Designing a minibinder against a bacterial glyoxalase-family protein

A tryptophan on a β-strand is the landmark of this site on the target, a bacterial glyoxalase/bleomycin resistance protein/dioxygenase. The 66-residue minibinder starts with its first two helices against that strand and the surrounding surface.

Target sequence: MKRFHVHMSVENLQENIRFYSALFGVEPTVTKNDYAKWMLDDPYINFAISATGAKPGLDHVGIQVDSDEALNEMNDRLVRADVPASEQKNAQCCYASSNKYWTVDPQGIAWEAFHSLKTIPIFGKDTSIPAKSESCCAG

Starting binder sequence: QHPPPTPRRRREILRWLEIGLRRYREEGSQTALSLVRRAYDLAVKYGLDVDQVEARIAAAGIPLDQ

Co-folded model of the target and the binder:
Amino acid sequence: MKRFHVHMSVENLQENIRFYSALFGVEPTVTKNDYAKWMLDDPYINFAISATGAKPGLDHVGIQVDSDEALNEMNDRLVRADVPASEQKNAQCCYASSNKYWTVDPQGIAWEAFHSLKTIPIFGKDTSIPAKSESCCAG
Amino acid sequence: QHPPPTPRRRREILRWLEIGLRRYREEGSQTALSLVRRAYDLAVKYGLDVDQVEARIAAAGIPLDQ
């Protein structure tokens, strides 16, 4: 089963929670200081907003799947169609970890196909390399 | 799983990098950082001007995951 995903960057979280809760007719499924998410069954949508300082507007869209097998099948279709896609395992973003593939559509819109693994207690970021590119290593 | 890239796939990976770098600079988006890092992984996988790609990423102040 696949759920459509939308992620909006917003400037004022509470104003947007008020707006989207009214639009969807329900309160967010998840609310954090810098993030809110509606996991809706009708329409079948994972709708997320974040207030992290990024430019307001549509950040990306995606398709949430319920298994790595479904995720890999989607990637295989993209590869067969000569569309680049790149895997990111155990990605940490938006208070969750996930396996995902990224691609970019002809208009430059970022798409993710992802399988959520578990919640995490922080918003999360793409992994940074510690100062290993220098000669010093921290263990 | 390292087939040689078609000319179309090569162009799309480089366009992907350009989009990610621009969005990172102009928007500060974590999605932009993900796009840049995924484009870099594809460039490494297919051997697509990796030194130049790394130089552009470093010039944008983005640490690489290696």

Every structure and binding outcome here is predicted, and none is measured. Each trial introduces one or more mutations into the parent, meaning the best binder design so far.

1. Is p.Trp16Met a favourable change for binding the target? Yes, it is predicted to be, and the variant becomes the parent. In binder helix 1, Trp16 lies against target Pro84, Ala85, Trp102, Thr103 and Val104. Methionine keeps Pro84, Thr103 and Val104, while binder Ile19 now reaches target Val104 and binder Leu35 reaches target Trp102. The slimmer, flexible side chain may let its neighbours settle closer.

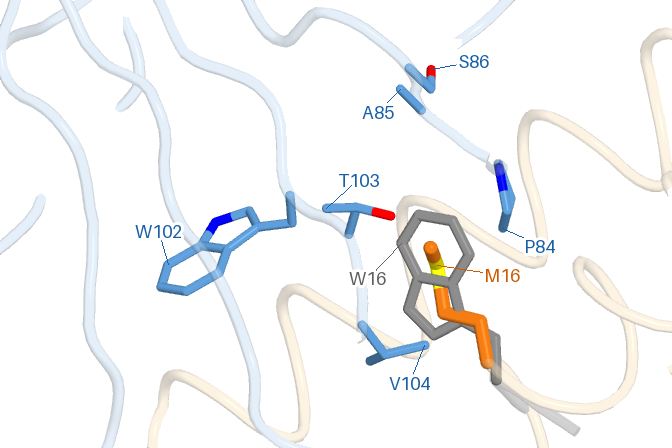
The p.Trp16Met site, with the old side chain in gray, the new one in orange, and target residues including Pro84, Trp102 and Val104 in blue. Each close-up shows one of several predicted models, with close polar atoms joined by dashes; the discussion ignores those that don't recur across predictions.

2. Does p.Pro7Glu/p.Met16Trp/p.Thr31Ser make the binder stickier? No, it is predicted to be far less sticky, and the parent stays. The variant cannot be placed reliably on the target. In the parent, Pro7 has no lasting contact, whereas Thr31 in helix 2 hydrogen-bonds to target Asp59 and His60 and touches Trp102. Restoring Trp16 undoes the earlier gain, and losing threonine's methyl group may add to the cost, but the effects cannot be separated.

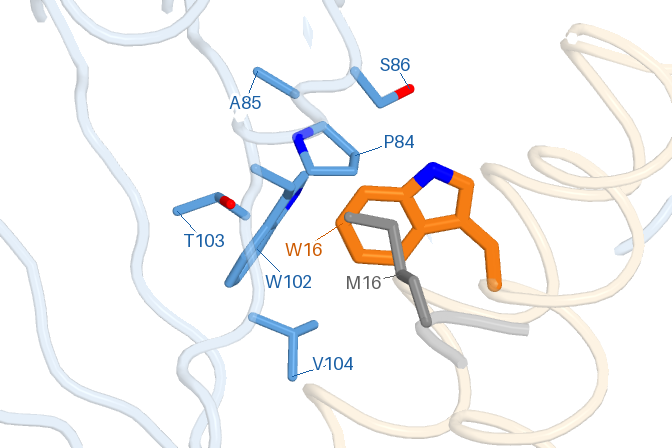
The p.Met16Trp mutation beside target Pro84, Trp102 and Val104.

3. Does p.Arg38Gln make this a better binder? Yes, in the prediction it does, and it is carried forward. Arg38, in binder helix 2, rests on target Ser86, Gln88 and Trp102 and hydrogen-bonds to Gln88. Glutamine gives up Gln88 but bonds to the backbone of Trp102. Its shorter, neutral side chain seems well matched to the polar backbone of this strand.

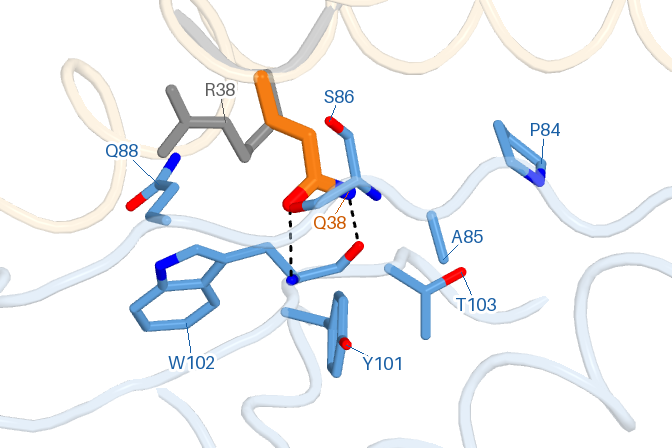
The p.Arg38Gln mutation among target Ser86, Gln88 and Trp102.

4. After p.Leu35Asn/p.Gln38Ile/p.Pro63Val, how well does the design bind? Far less well, the prediction says, so the parent is kept. No dependable complex emerges, leaving only the parent's contacts as clues. Binder Leu35 sits against target Trp102, Val104 and Ala110, a nonpolar patch that probably suits asparagine poorly. Isoleucine cannot make the side-chain hydrogen bond of binder Gln38, and Pro63 in the binder's tail pairs backbones with target Ile129. Any of these changes could matter.

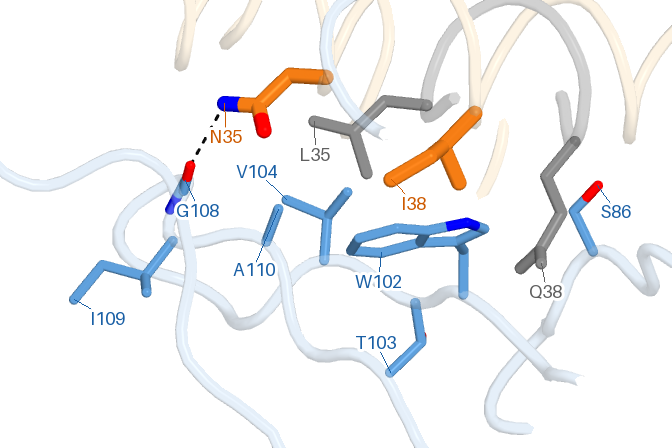
The p.Leu35Asn/p.Gln38Ile mutations with target Ser86, Trp102, Val104 and Ala110.

5. Would the p.Arg9Lys/p.Glu27His/p.Gly28Met variant bind more weakly than the parent, or more strongly? More weakly, by prediction, and it is dropped. In binder helix 1, Lys9 keeps the salt bridge to target Asp82 but loses arginine's bond to the Val79 backbone. Binder His27 loses the backbone pairing with target Lys55, and Met28 in the adjoining loop finds no steady partner. The tail's pairing with target Ile129 also goes, so lost hydrogen bonds may explain the decline.

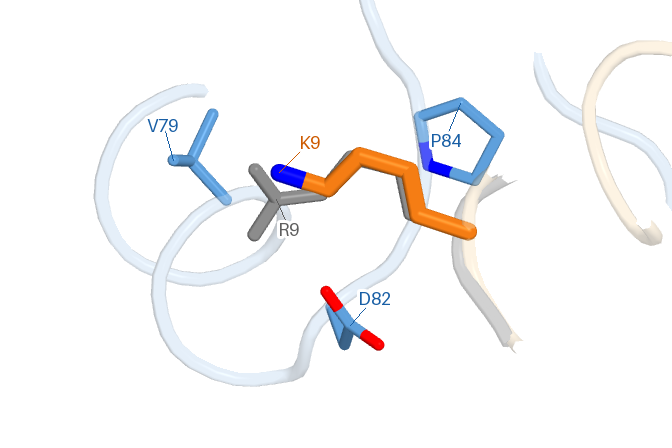
The p.Arg9Lys mutation near target Val79, Asp82 and Pro84.

6. Is p.Gln38Ile alone a favourable change? No, it is computed to be unfavourable, and glutamine stays. Isoleucine touches target Ala85, Ser86, Gln88 and Trp102 but forfeits the bond to the Trp102 backbone, and the wider packing apparently does not repay that loss. The complex still forms in the model, suggesting that the collapse in trial 4 involved the other mutations.

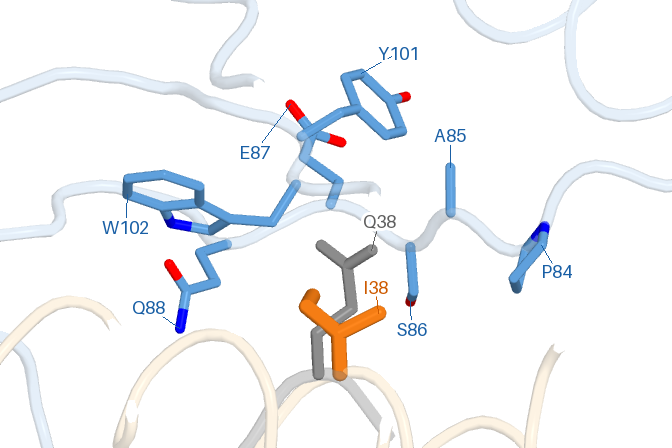
The p.Gln38Ile mutation against target Ala85, Ser86, Gln88 and Trp102.

7. Does p.Arg9Ser/p.Gln30Lys/p.Arg37Ile make the binder stickier? Yes, it is modelled as stickier, and all three mutations enter the parent. Binder Ser9 gives up arginine's bonds to target Val79 and Asp82. In binder helix 2, position 30 shifts from target Lys125 and Asp126 to Phe123, while Ile37 keeps the contact with target Ile129, now a nonpolar match. Binder Gln38 and Lys45 gain hydrogen bonds to target Ser86, and binder Tyr46 meets target Pro84. These gains may outweigh the losses, though no single mutation can take the credit.

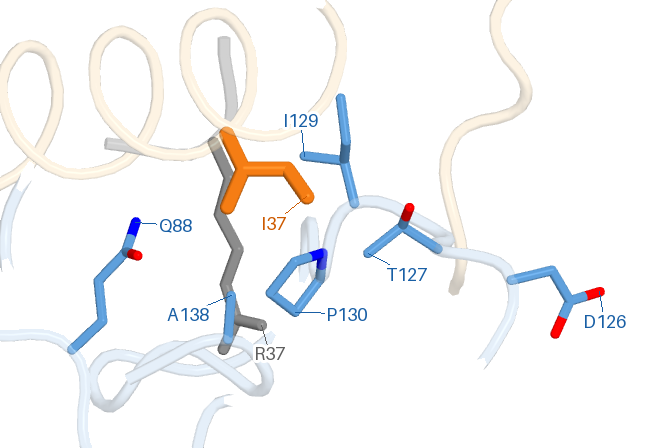
The p.Arg37Ile mutation beside target Gln88, Ile129 and Pro130.

8. Does p.Leu42Asp make this a better binder? No, it is predicted to be about the same, so the parent keeps leucine. Leu42, in binder helix 2, covers target Pro84, Ala85 and Ser86. Aspartate leaves Ala85 and hydrogen-bonds to both the side chain and backbone of Ser86. Meanwhile binder Lys45 loses its bond to that serine, and binder Thr6 its bond to target Asp82. The exchange appears to be an even one.

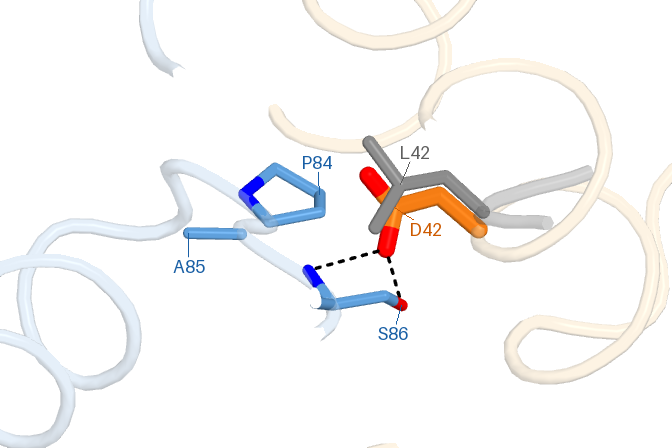
The p.Leu42Asp mutation facing target Pro84, Ala85 and Ser86.

9. After p.Leu33Ser/p.Tyr46Arg/p.Ile62Met, how well does the design bind? It is expected to bind less well and is set aside. In binder helix 2, Ser33 loses leucine's contact with target Thr127, and Arg46 loses tyrosine's contact with target Pro84. Ile62 in the binder's tail only grazes target Ile129, and methionine holds nothing steadily. Reduced packing against the target's loops is a plausible cause.

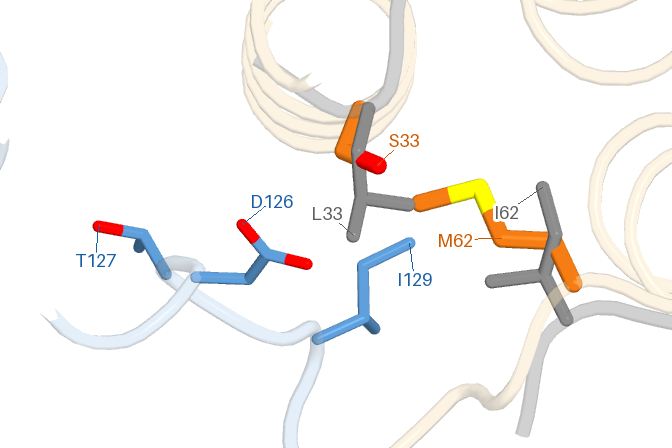
The p.Leu33Ser/p.Ile62Met mutations with target Asp126, Thr127 and Ile129.

10. Would p.Arg15Tyr/p.Arg23Lys/p.Gly28Gln weaken binding or strengthen it? It is predicted to weaken it, and the parent stands. In binder helix 1, Tyr15 leans on target Val104 and swaps a bond to the Asp105 backbone for one to Gly108. Binder Lys23 still bonds to the backbone of target Asp59 but loses the salt bridge, while binder Gln28 merely brushes the surface. Arginine's broad, charged tip may serve Asp59 better, although this trial does not isolate it.

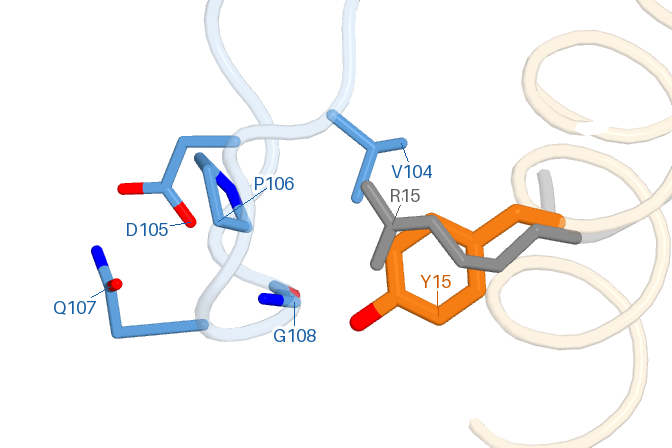
The p.Arg15Tyr mutation near target Val104, Asp105 and Gly108.

11. Would you call p.Thr6Arg/p.Arg23His/p.Thr31His favourable for binding? No, it is predicted to be highly unfavourable and is discarded. The model finds no convincing bound arrangement. In the parent, Thr6 in the opening loop bonds to target Asp82, while binder Arg23 and Thr31 converge on target Asp59. Histidine is shorter than arginine, mostly uncharged and bulkier than threonine, so it could both weaken and crowd this polar cluster.

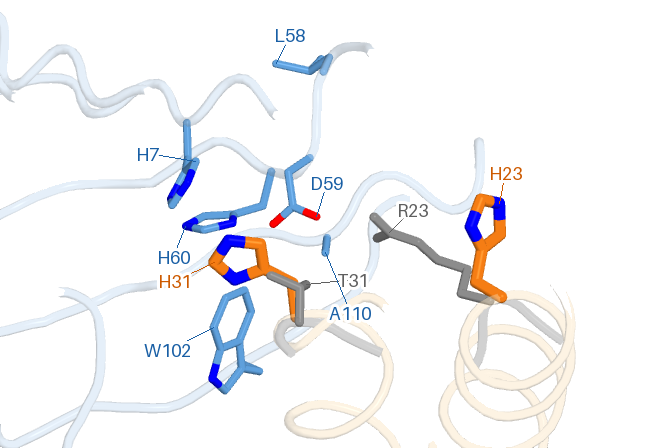
The p.Arg23His/p.Thr31His mutations laid onto the parent's pose, with target Asp59, His60 and Trp102.

12. Does p.Tyr40Ile make the binder stickier? No, it is modelled as about equally sticky, and tyrosine remains. Tyr40, in binder helix 2, only skims target Ile129, and isoleucine makes no persistent contact. A position so peripheral in this parent probably has little to lose.

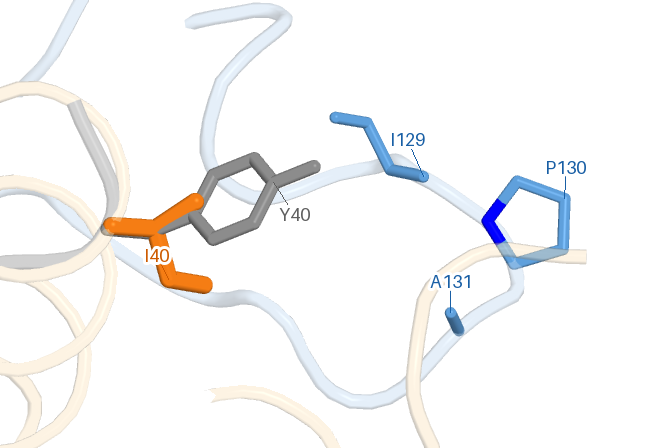
The p.Tyr40Ile mutation with target Ile129, Pro130 and Ala131.

13. Does p.Arg8Met/p.Met16Ala/p.Tyr40Phe make this a better binder? No, the prediction is for a worse one, so the parent is unchanged. Position 8 in binder helix 1 touches target Asp82 either way, and binder position 40 loses only a glancing contact. Binder Ala16, however, scarcely reaches target Val104, whereas methionine lies on both Thr103 and Val104. A gap left there is the likeliest explanation, though it is not tested alone.

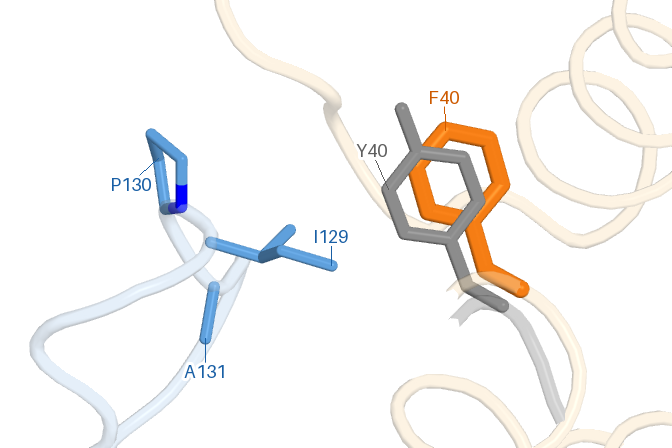
The p.Tyr40Phe mutation with target Ile129, Pro130 and Ala131.

14. After p.Leu35Tyr, how well does the design bind? Much less well, according to the prediction, and leucine is retained. No trustworthy placement on the target is found. Binder Leu35 nestles among target Trp102, Val104 and Ala110, where a larger, rigid ring with a hydroxyl probably does not fit. Since this mutation comes alone, the loss can be assigned to position 35.

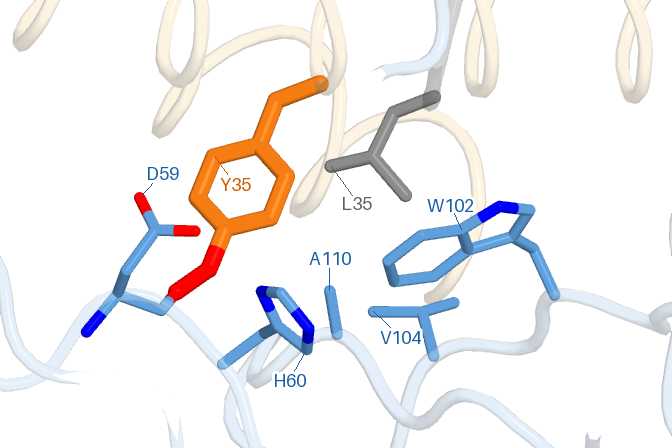
The p.Leu35Tyr mutation among target Trp102, Val104 and Ala110.

15. Would the p.Ser34Trp/p.Gln38Trp/p.Tyr46Ile variant bind more weakly than the parent, or more strongly? Far more weakly, as computed, and it goes no further. All three positions lie in binder helix 2. Trp34 adds target Gln88 and Ala91 to serine's contact with Trp102. Binder Trp38 still bonds to the backbone of target Ser86 but no longer to that of Trp102, and binder Ile46 loses target Pro84. The added bulk seems a poor substitute for those specific contacts.

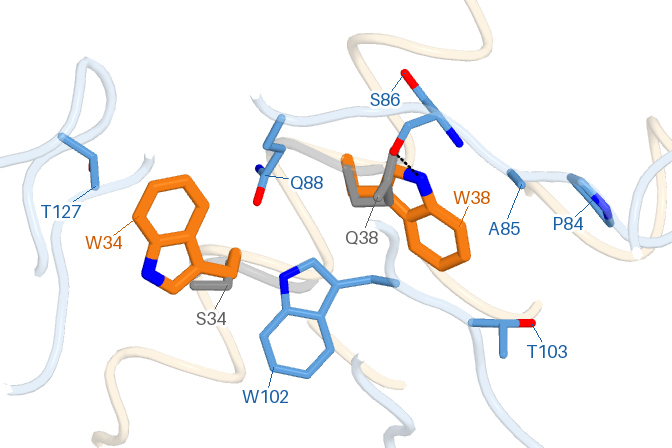
The p.Ser34Trp/p.Gln38Trp mutations beside target Ser86, Gln88 and Trp102.

16. Is p.Ser34Asp/p.Leu42Asp/p.Leu64Phe a favourable change? Yes, the prediction favours it, and it becomes the parent. Binder Asp34 stays on target Trp102 and adds a salt bridge to Lys100 and a backbone hydrogen bond with Gln88. Binder Asp42 again bonds to target Ser86, and Phe64 in the tail touches target Ile129 as leucine does. Because p.Leu42Asp alone is neutral, the new charge pair is an appealing explanation, but phenylalanine or the combination could also be responsible.

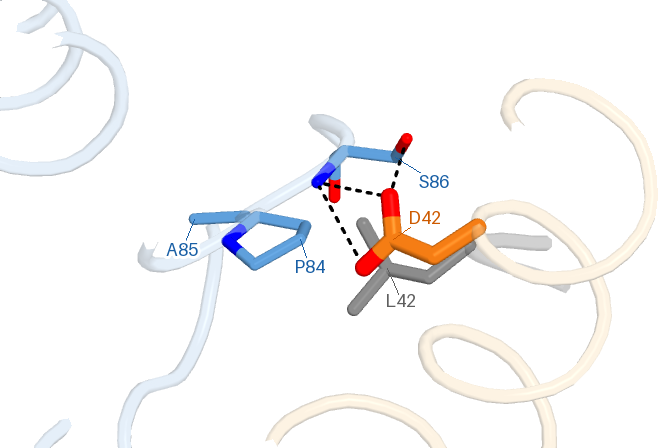
The p.Leu42Asp mutation alongside target Pro84, Ala85 and Ser86.

17. Does p.Gln38Tyr/p.Tyr40Asp/p.Asp65Ile make the binder stickier? No, it is predicted to be far less sticky and is not adopted. Binder Tyr38 bonds to target Gln88 in place of the Trp102 backbone, and binder Asp40 loses tyrosine's contact with target Lys132. In the parent's tail, Asp65 bonds to target Ser128, pairs backbones with Ile129 and lies along Pro130 and Ala131. Isoleucine keeps none of this, so both the centre and the edge of the interface probably suffer.

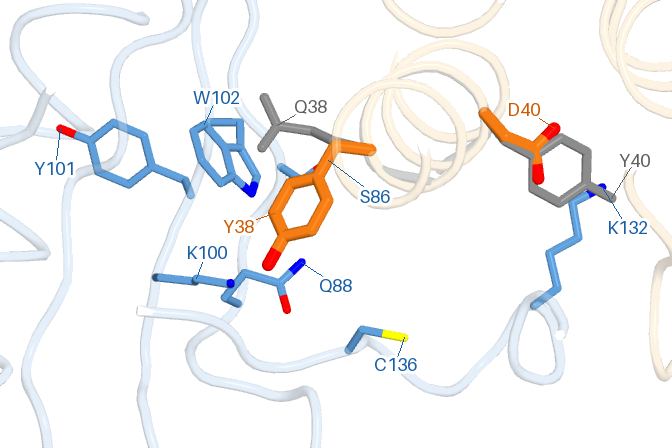
The p.Gln38Tyr/p.Tyr40Asp mutations with target Gln88, Trp102 and Lys132.

The best design overall comes from trial 16 and carries p.Arg9Ser/p.Trp16Met/p.Gln30Lys/p.Ser34Asp/p.Arg37Ile/p.Arg38Gln/p.Leu42Asp/p.Leu64Phe. It is predicted to bind far better than the starting design, and its interface is modelled with confidence.

Final binder sequence: QHPPPTPRSRREILRMLEIGLRRYREEGSKTALDLVIQAYDDAVKYGLDVDQVEARIAAAGIPFDQ

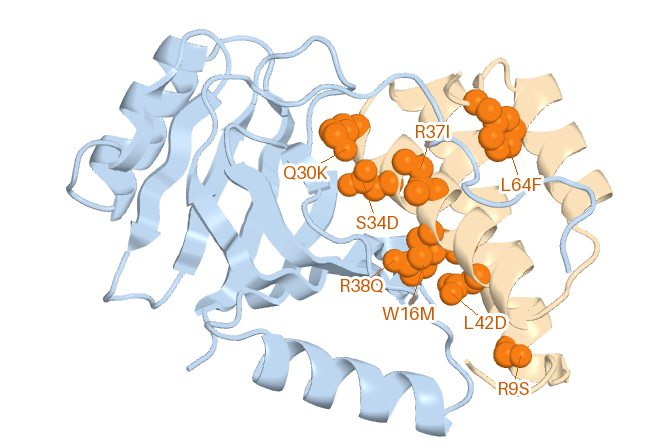
The whole final complex, with the target in pale blue, the binder in pale orange and the side chains that differ from the start as orange spheres.

The predictions favour a binder that fits closely around target Trp102 and Val104 with medium-sized side chains. Single mutations give the firmest evidence, supporting a flexible methionine at binder position 16, a nonpolar leucine at 35, and a glutamine at 38 that can hydrogen-bond to the target's Trp102 backbone.

Support for the surrounding positions comes from combined mutations and is less certain. The favoured design presents Arg23 and Thr31 to target Asp59, and an acidic residue at 34 to target Lys100. It packs Leu33, Ile37 and Tyr46 against the target's loops, and its tail pairs backbones with target Ile129 through Pro63 and Asp65. Binder position 42 accepts either leucine's packing or aspartate's hydrogen bonds.

The predictions argue against large aromatic rings at binder positions 16, 35 and 38, and against trading the hydrogen bond at 38 for more packing. More tentatively, they disfavour shrinking position 16 to alanine, making 35 polar, or disturbing the binder residues that meet target Asp59.